Mutating a minibinder against an RNase H type-1 domain-containing protein

The target is an RNase H type-1 domain-containing protein from unclassified Candidatus Omnitrophota.

Target sequence: MFFVRHYFSLFTFFLIHIKLTRAMKFKMYTDGGARGNPGPAAVGVLICNEDNEGLHEYAETIGEATNNIAEYRAFLAGLEQAGQLAVKLGARASETELECFLDSELVVRQLQGKYKIKNYQLQKLYDQAKTAEREFAAISYTHLRREANGMRLADQLVNHALDTAERKSRR

Starting minibinder: MRPRRFSSQEEEYQYYHQAAPRYAEGGGGDPEDLAFLRRRARALRRAARRDPDLAYRVQQLLDMVNQ

Predicted structure:
Amino acid sequence: MFFVRHYFSLFTFFLIHIKLTRAMKFKMYTDGGARGNPGPAAVGVLICNEDNEGLHEYAETIGEATNNIAEYRAFLAGLEQAGQLAVKLGARASETELECFLDSELVVRQLQGKYKIKNYQLQKLYDQAKTAEREFAAISYTHLRREANGMRLADQLVNHALDTAERKSRR
Amino acid sequence: MRPRRFSSQEEEYQYYHQAAPRYAEGGGGDPEDLAFLRRRARALRRAARRDPDLAYRVQQLLDMVNQ
């Protein structure tokens, strides 16, 4: 097996490999909700490409939580799912940009550094979120109402997870 | 925060929503004004029972000020 010894060939191969590593841009919709405040809660994640075409859906129940805790937990789950999806698609989280959409004005404003965090559990989740977001090339946060198309789908994932869990517990 | 009469539930919501950031940004508001805001927002949520979108938005306002 020959080593490529020509400097230009080795440099060209390295540049081609770098250019074939996909830079990813995701639109990420997360929603967290509880039935009761606090109450049985779930998270929903929808990850789309730049054209808003669905790439990945995720949902899970998270036990008892407040609305605010559920929203933070949903965002954290979204970051984890986005990192895994980038790798699955042949990219790196560090080369992936996230445009994040949340149904919580509070959480968006806190993540932007505009609102103070007064709840000790929210502070812990915020710190985790700030650590996790550093794995990405860029991140932005936008508040959208749940009626917006992507947010509606994330909300449906939350409700489906809760409905499924309720049916299983009754069986 | 001063008592007011509103021409609609949406106008009332917007009034409370404009006031809410002061209590979330760094605790600059009067505790009695916050207690008043909480009471009025809860009353609005109950009054908006036939408007699920407004009731939901009022709940998010309460989540913001109650963290």
């Amino acid at each position: 097996m020959f080593f490529v010894r020509h400097y230009f060939s080795l440099f060209t191969f390295f540049l081609i490999h770098i250019k074939l590593t996909r830079a990813m841009k995701f639109k990420m919709y997360t929603d967290g909700g509880a039935r009761g405040n606090p109450g049985p809660a779930a998270v929903g994640v929808l990850i789309c490409n730049e054209d808003n075409e669905g790439l990945h859906e995720y949902a899970e129940t998270i036990g008892e939580a407040t609305n605010n805790i559920a929203e933070y937990r949903a965002f954290l789950a979204g970051l984890e799912q986005a990192g895994q999806l980038a790798v699955k698609l042949g990219a790196r989280a560090s080369e992936t940009e996230l445009e994040c959409f949340l149904d919580s004005e509070l959480v968006v404003r806190q993540l932007q550094g505009k609102y103070k965090i007064k709840n000790y559990q929210l502070q812990k989740l915020y710190d985790q979120a700030k650590t996790a977001e550093r794995e990405f090339a860029a991140i932005s946060y936008t508040h959208l109402r749940r009626e917006a198309n992507g947010m509606r789908l994330a909300d449906q994932l939350v409700n489906h997870a809760l409905d499924t869990a309720e049916r299983k517990s009754r069986r | 925060m001063r008592p007011r009469r509103f021409s609609s539930q949406e106008e009332e919501y917007q009034y409370y929503h404009q006031a809410a950031p002061r209590y979330a940004e760094g605790g600059g508001g009067d505790p009695e004004d916050l207690a008043f805001l909480r009471r009025r927002a809860r009353a609005l949520r109950r009054a908006a029972r036939r408007d699920p979108d407004l009731a939901y938005r009022v709940q998010q306002l309460l989540d913001m000020v109650n963290q």

The structures and binding effects described here are all model predictions, and experiments might show something different.

1. The first candidate is Y56W, in helix 3 of the binder, and it is flagged for a large predicted loss of affinity. In the starting design, our incumbent, Y56 hydrogen-bonds to target D103 and rests against both D103 and R146. Tryptophan is still aromatic, but it is bulkier and has no hydroxyl, and the model can no longer place the binder reliably. The site may need the size of tyrosine, its hydrogen bond, or both, so Y56 stays.

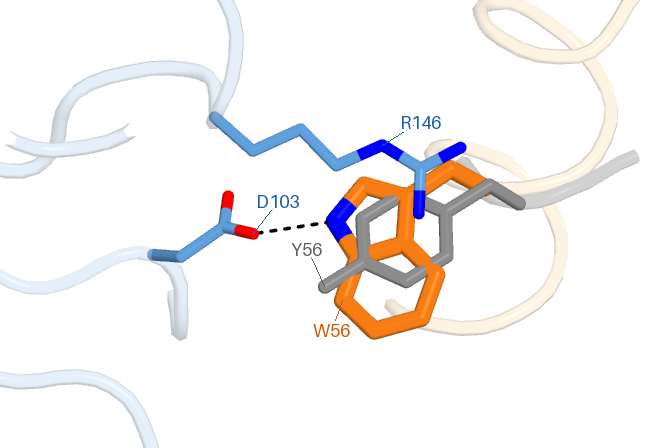
Y56W beside target D103 and R146, with the old side chain in gray, the new one in orange and target residues in blue. Throughout, dashed lines are the polar contacts of just the one model drawn; the discussion ignores those that don't recur across predictions.

2. The predicted effect of R57M/Q67N on binding is severely detrimental. Binder R57, on helix 3, lies against target R145 despite their like charges. Q67, at the binder's C-terminus, leans on target L106 and K118 and hydrogen-bonds to Q110 and the backbone of K116 and K118, while its own backbone bonds to N119. The mutant has no dependable pose to inspect. I suspect the shorter asparagine cannot span that network, but R57M could also be responsible, and neither is kept.

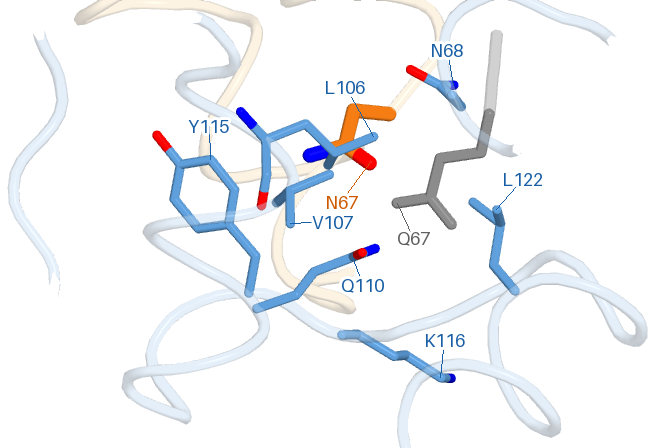
Q67N overlaid on the earlier design's pose, among target residues including L106, Q110, K116 and L122.

3. Y56W/M64L, both on helix 3, puts predicted affinity in the badly compromised class. In the incumbent, M64 lies across target E105, L106 and Y115, a surface that a flexible methionine may follow better than a branched leucine. No convincing complex emerges for the mutant. Since Y56W does similar damage alone, we learn little about leucine, and the incumbent stands.

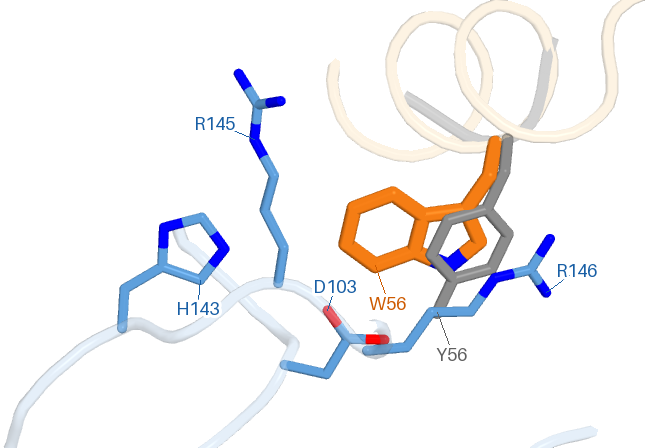
Y56W superimposed on the earlier design's pose, with target D103, H143, R145 and R146.

4. For E25W/D53Q, the model expects binding to hold. On helix 1, binder E25 touches target Y115, and tryptophan extends that contact to K114 and K116. On helix 3, Q53 sits against target E147 without the like-charge pairing that aspartate had. However, binder A24 loses its contact with target Y115 and its backbone hydrogen bond to K116, and binder M64 comes away from target E105. The gains and losses may simply cancel, and the pair is not carried forward.

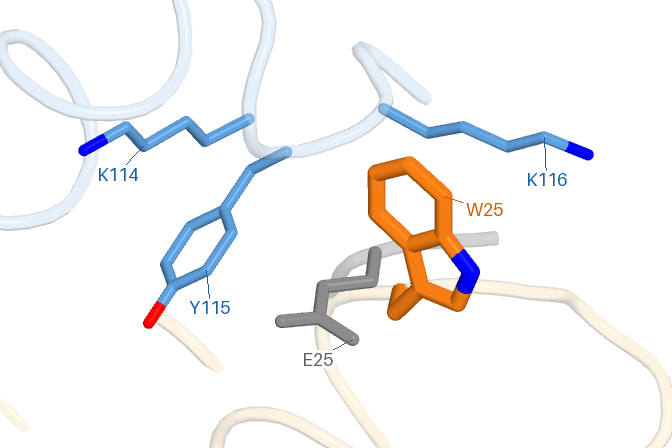
E25W alongside target K114, Y115 and K116.

5. Honestly, the Q60E/D63E mutant looks like a long step backward in the prediction, with no well-defined binding mode. Both positions are on helix 3. Binder Q60 hydrogen-bonds to the backbone of target D103, and binder D63 bonds to target N37 and N67 and, through its backbone, to N68. Glutamate at 60 removes a hydrogen-bond donor and brings negative charge up to an aspartate, while at 63 it pushes the carboxylate farther out. Either could hurt, and both are dropped.

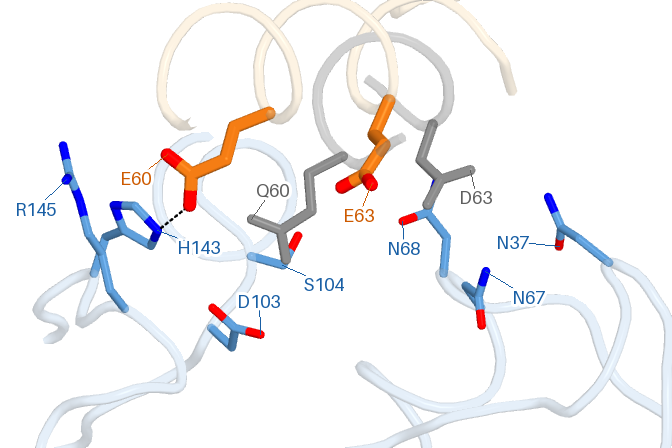
Q60E/D63E with target residues including N37, N67, N68 and D103.

6. The P52Q/D63N variant is predicted to bind less avidly than the incumbent. Binder P52, in helix 3, only grazes target R146, although its rigid ring could help set the local backbone. Asparagine at 63 keeps the shape of aspartate but presents a neutral amide to the target's asparagines. The placement of this mutant is too uncertain to show which contacts suffer, and the incumbent remains.

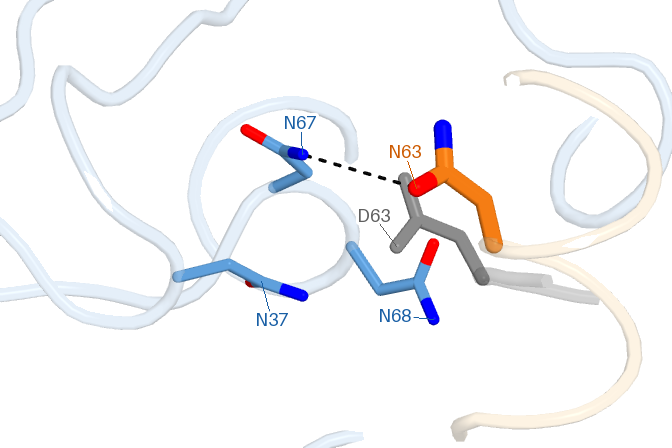
D63N, from the P52Q/D63N candidate, near target N37, N67 and N68.

7. F36W is flagged by the model as probably making no difference to affinity. This position is on binder helix 2, where neither phenylalanine nor tryptophan keeps up any contact with the target. A larger ring presumably has nothing to gain there, and F36 is retained.

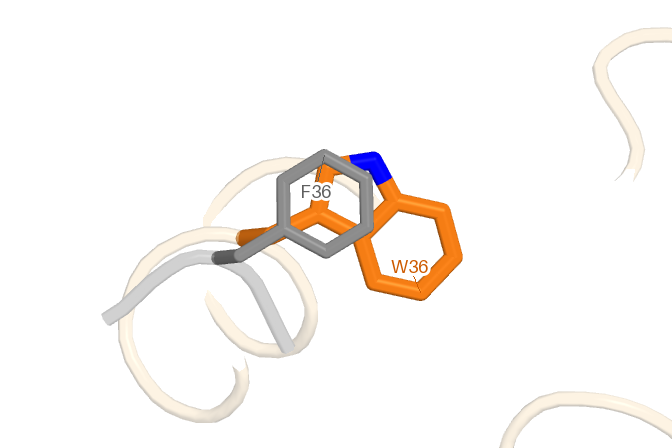
F36W on the binder, with no target residue near enough to draw.

8. On its own, D63N has a detrimental effect on computed binding. Binder N63 keeps the hydrogen bonds to target N67 and N68 but loses the one to N37. Elsewhere, binder Y56 picks up target R145, while binder P21 and M64 lose touch with target Y115 and L106, respectively. A carboxylate accepts hydrogen bonds on both oxygens, which probably suits it to bridging N37 and N67. This mutation could be enough to explain candidate 6, and D63 stays.

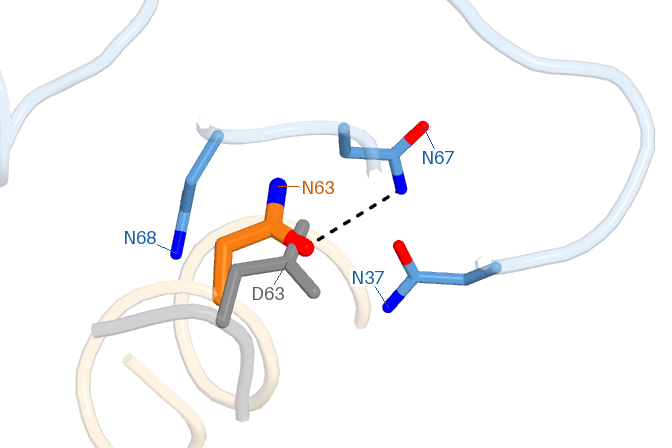
D63N facing target N37, N67 and N68.

9. With Y56E, modelled affinity is classed as heavily compromised, and the binder finds no settled position. Glutamate removes the ring that lay against target D103 and R146. One might expect it to pair with the arginine, but it also brings an acid close to the aspartate. Taken with Y56W, this suggests that the site favors tyrosine's particular combination of ring and hydroxyl, which we keep.

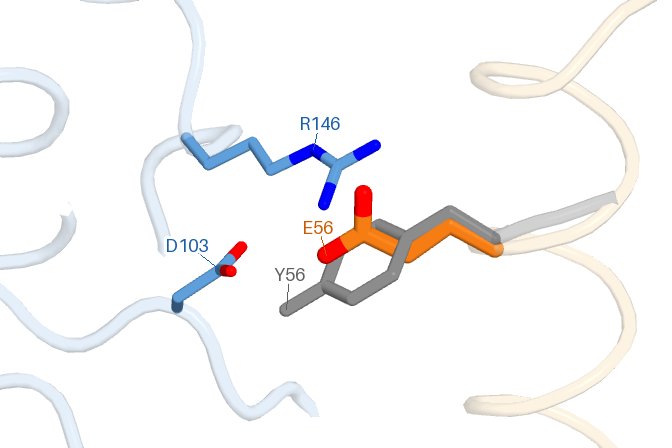
Y56E laid onto the earlier design's pose, next to target D103 and R146.

10. For Q60N, the model expects binding to fall sharply, and it offers no trustworthy pose. The amide is preserved and the side chain is just one methylene shorter. The likeliest reading is that binder Q60 needs its full length to reach the backbone of target D103, so even a conservative swap is costly. The incumbent is unchanged.

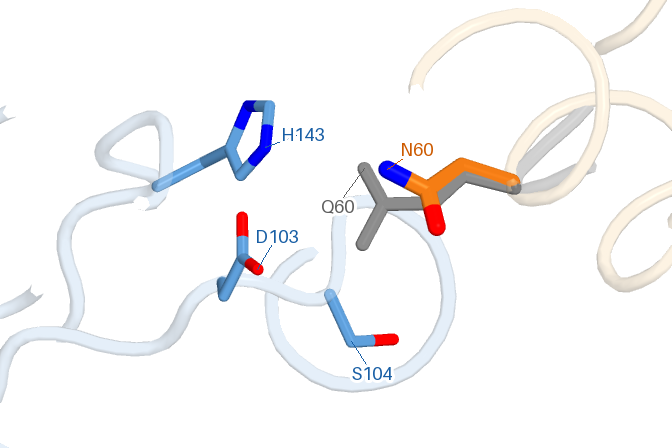
Q60N overlaid on the earlier design's pose, with target D103, S104 and H143.

11. The G26S/A35R mutant looks like an improvement in predicted binding. Position 26, in the loop after binder helix 1, only brushes target K116 as either glycine or serine, and position 35 on helix 2 makes no lasting contact before or after. Binder D63 and M64 even lose their packing against target N67 and E105, respectively. The contacts do not explain the gain, and neither mutation can be credited alone. G26S/A35R becomes the incumbent.

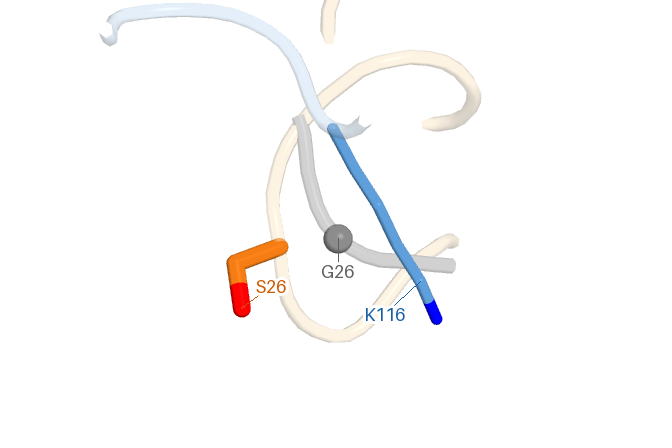
G26S near target K116.

12. The Q60H variant is expected to bind less tightly than this new incumbent, in which Q60 hydrogen-bonds to both the backbone and the side chain of target D103. Histidine keeps the backbone bond and rests against D103, but the side-chain bond is gone. It seems to have the reach that asparagine lacked, though a rigid ring may be unable to satisfy both partners. Q60 is kept.

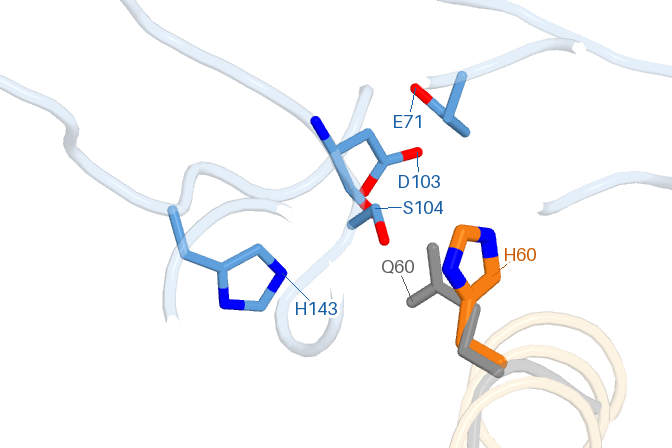
Q60H among target E71, D103, S104 and H143.

13. E25S is flagged as a probable non-event for predicted affinity. Binder E25 lies against target Y115, whereas serine only skims K114, Y115, K116 and K118. With both a small residue here and the large tryptophan of candidate 4 tolerated, this side chain appears to contribute little, despite the nearby lysines. The incumbent keeps E25.

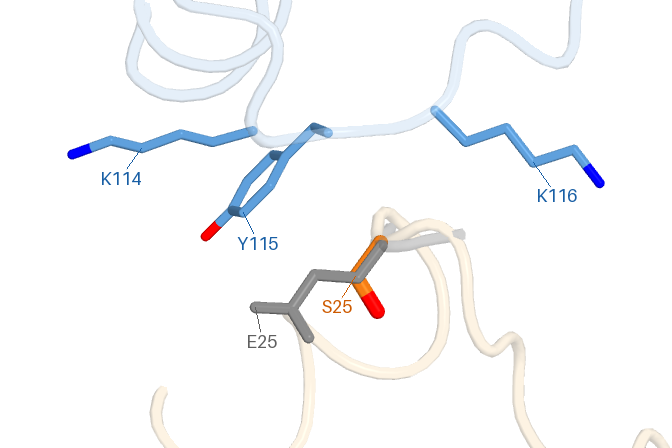
E25S beside target K114, Y115 and K116.

14. The computed effect of D63E alone is strongly detrimental, leaving the binder without a clear docking position. The charge is unchanged, so the extra methylene probably carries the carboxylate out of register with target N37 and N67. Together with D63N, this argues that both length and charge matter at this position, and aspartate is retained.

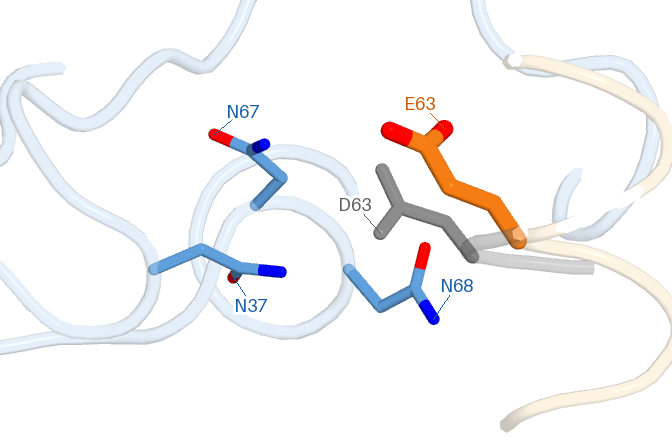
D63E with target N37, N67 and N68.

15. A24N, on helix 1, moves predicted affinity into the improved class. Like alanine, asparagine sits against target Y115 and shares a backbone-to-backbone hydrogen bond with K116. The differences lie elsewhere: binder D63 and M64 regain their packing on target N67 and E105, while binder R57 stops pressing on target R145. The binder may be seated a little differently, though the contacts at 24 do not show why. A24N joins G26S/A35R in the incumbent.

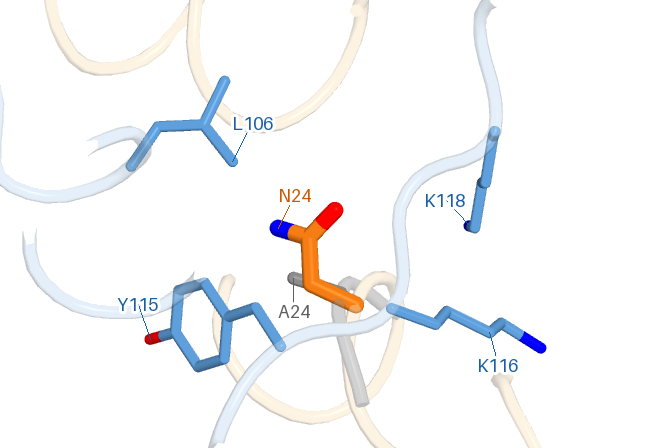
A24N among target L106, Y115, K116 and K118.

16. For P21Q, the model expects binding to rise substantially. Proline, within binder helix 1, offers only packing against target Y115. Glutamine preserves that and adds a hydrogen bond to target E105, whose carboxylate is a natural partner for an amide donor. Binder H17 now also packs against E105, while target K118 gains contact with binder Y23 and a hydrogen bond from the backbone of binder S26. Removing proline may also relax the helix and help this whole stretch settle. P21Q is carried forward.

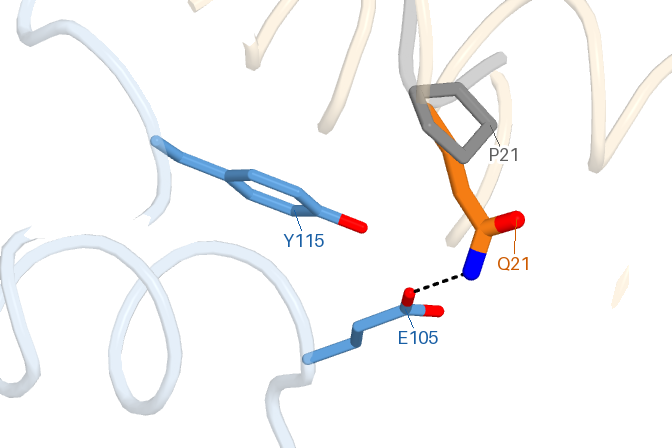
P21Q next to target E105 and Y115.

17. Frankly, R57M/D63G looks like a major setback for predicted binding, and no credible complex forms in the model. Methionine would relieve the like-charge pairing of binder R57 with target R145, but glycine deletes the side chain that bonds to target N37 and N67 and tends to weaken a helix. The other results at 63 make D63G my main suspect, although R57M has not been tested alone. Neither is adopted.

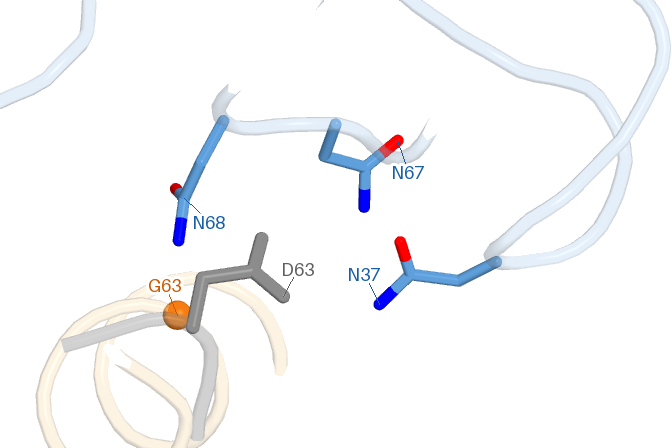
D63G superimposed on the earlier design's pose, with target N37, N67 and N68.

18. The H17Q/Q21H variant, which exchanges two side chains on helix 1, is predicted to bind less avidly than the incumbent. Binder Q17 still hydrogen-bonds to target E105 but no longer packs against it. Binder H21 stays on target Y115 and hydrogen-bonds to it instead of E105. Binder M64 also loses E105, and a salt bridge between binder D53 and target R145 disappears. A looser hold on E105 is a plausible cause, though the two mutations cannot be separated, and the incumbent stands.

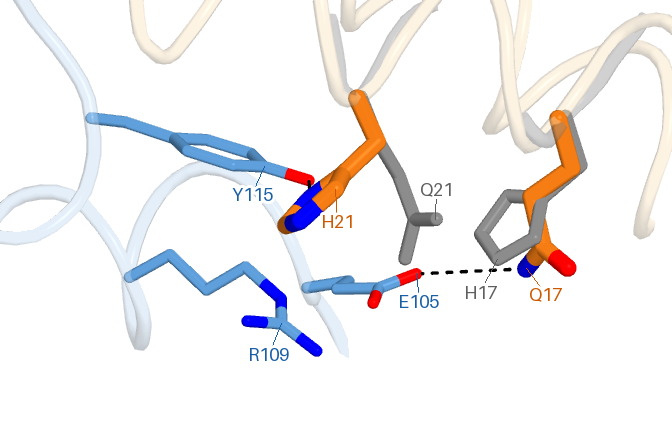
H17Q/Q21H with target E105, R109 and Y115.

The best design overall is candidate 16, which carries P21Q/A24N/G26S/A35R. It is predicted to bind far better than the starting design, and its interface is modelled with confidence.

Final sequence: MRPRRFSSQEEEYQYYHQAAQRYNESGGGDPEDLRFLRRRARALRRAARRDPDLAYRVQQLLDMVNQ

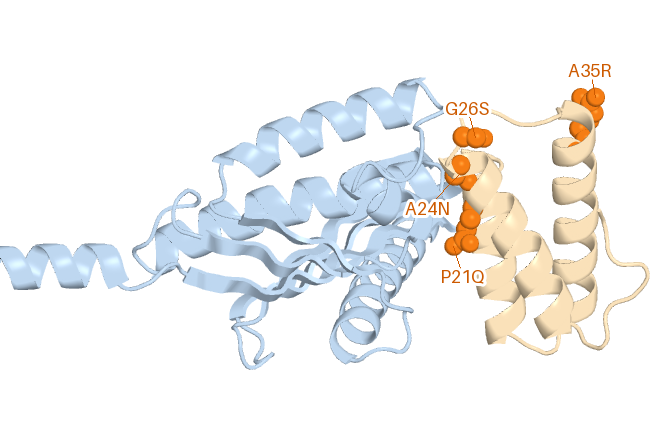
The whole final complex, with the target in pale blue, the binder in pale orange and the P21Q/A24N/G26S/A35R side chains as orange spheres.

Against this target, the predictions favor precisely sized polar side chains along binder helix 3. They prefer tyrosine at 56 against target D103 and R146, glutamine at 60 to reach D103, and aspartate at 63 to bridge N37 and N67. Binder M64 covers target E105, L106 and Y115, and binder Q67 ties into target Q110 and the loop from K116 to N119. Both look worth keeping, although each was changed only alongside another mutation.

On helix 1, the predictions favor hydrogen-bond donors directed at target E105, with glutamine at 21 supported by histidine at 17. They also prefer asparagine to alanine at 24, where the binder lies on target Y115 and pairs with the K116 backbone. Binder S26 and R35 are favored as a pair, for no evident structural reason, while positions 25 and 36 seem tolerant. The changes to avoid are a larger ring or an acid at 56, a shorter amide or a histidine at 60, and a longer or uncharged side chain at 63. Several of these look conservative on paper, yet all lower predicted binding.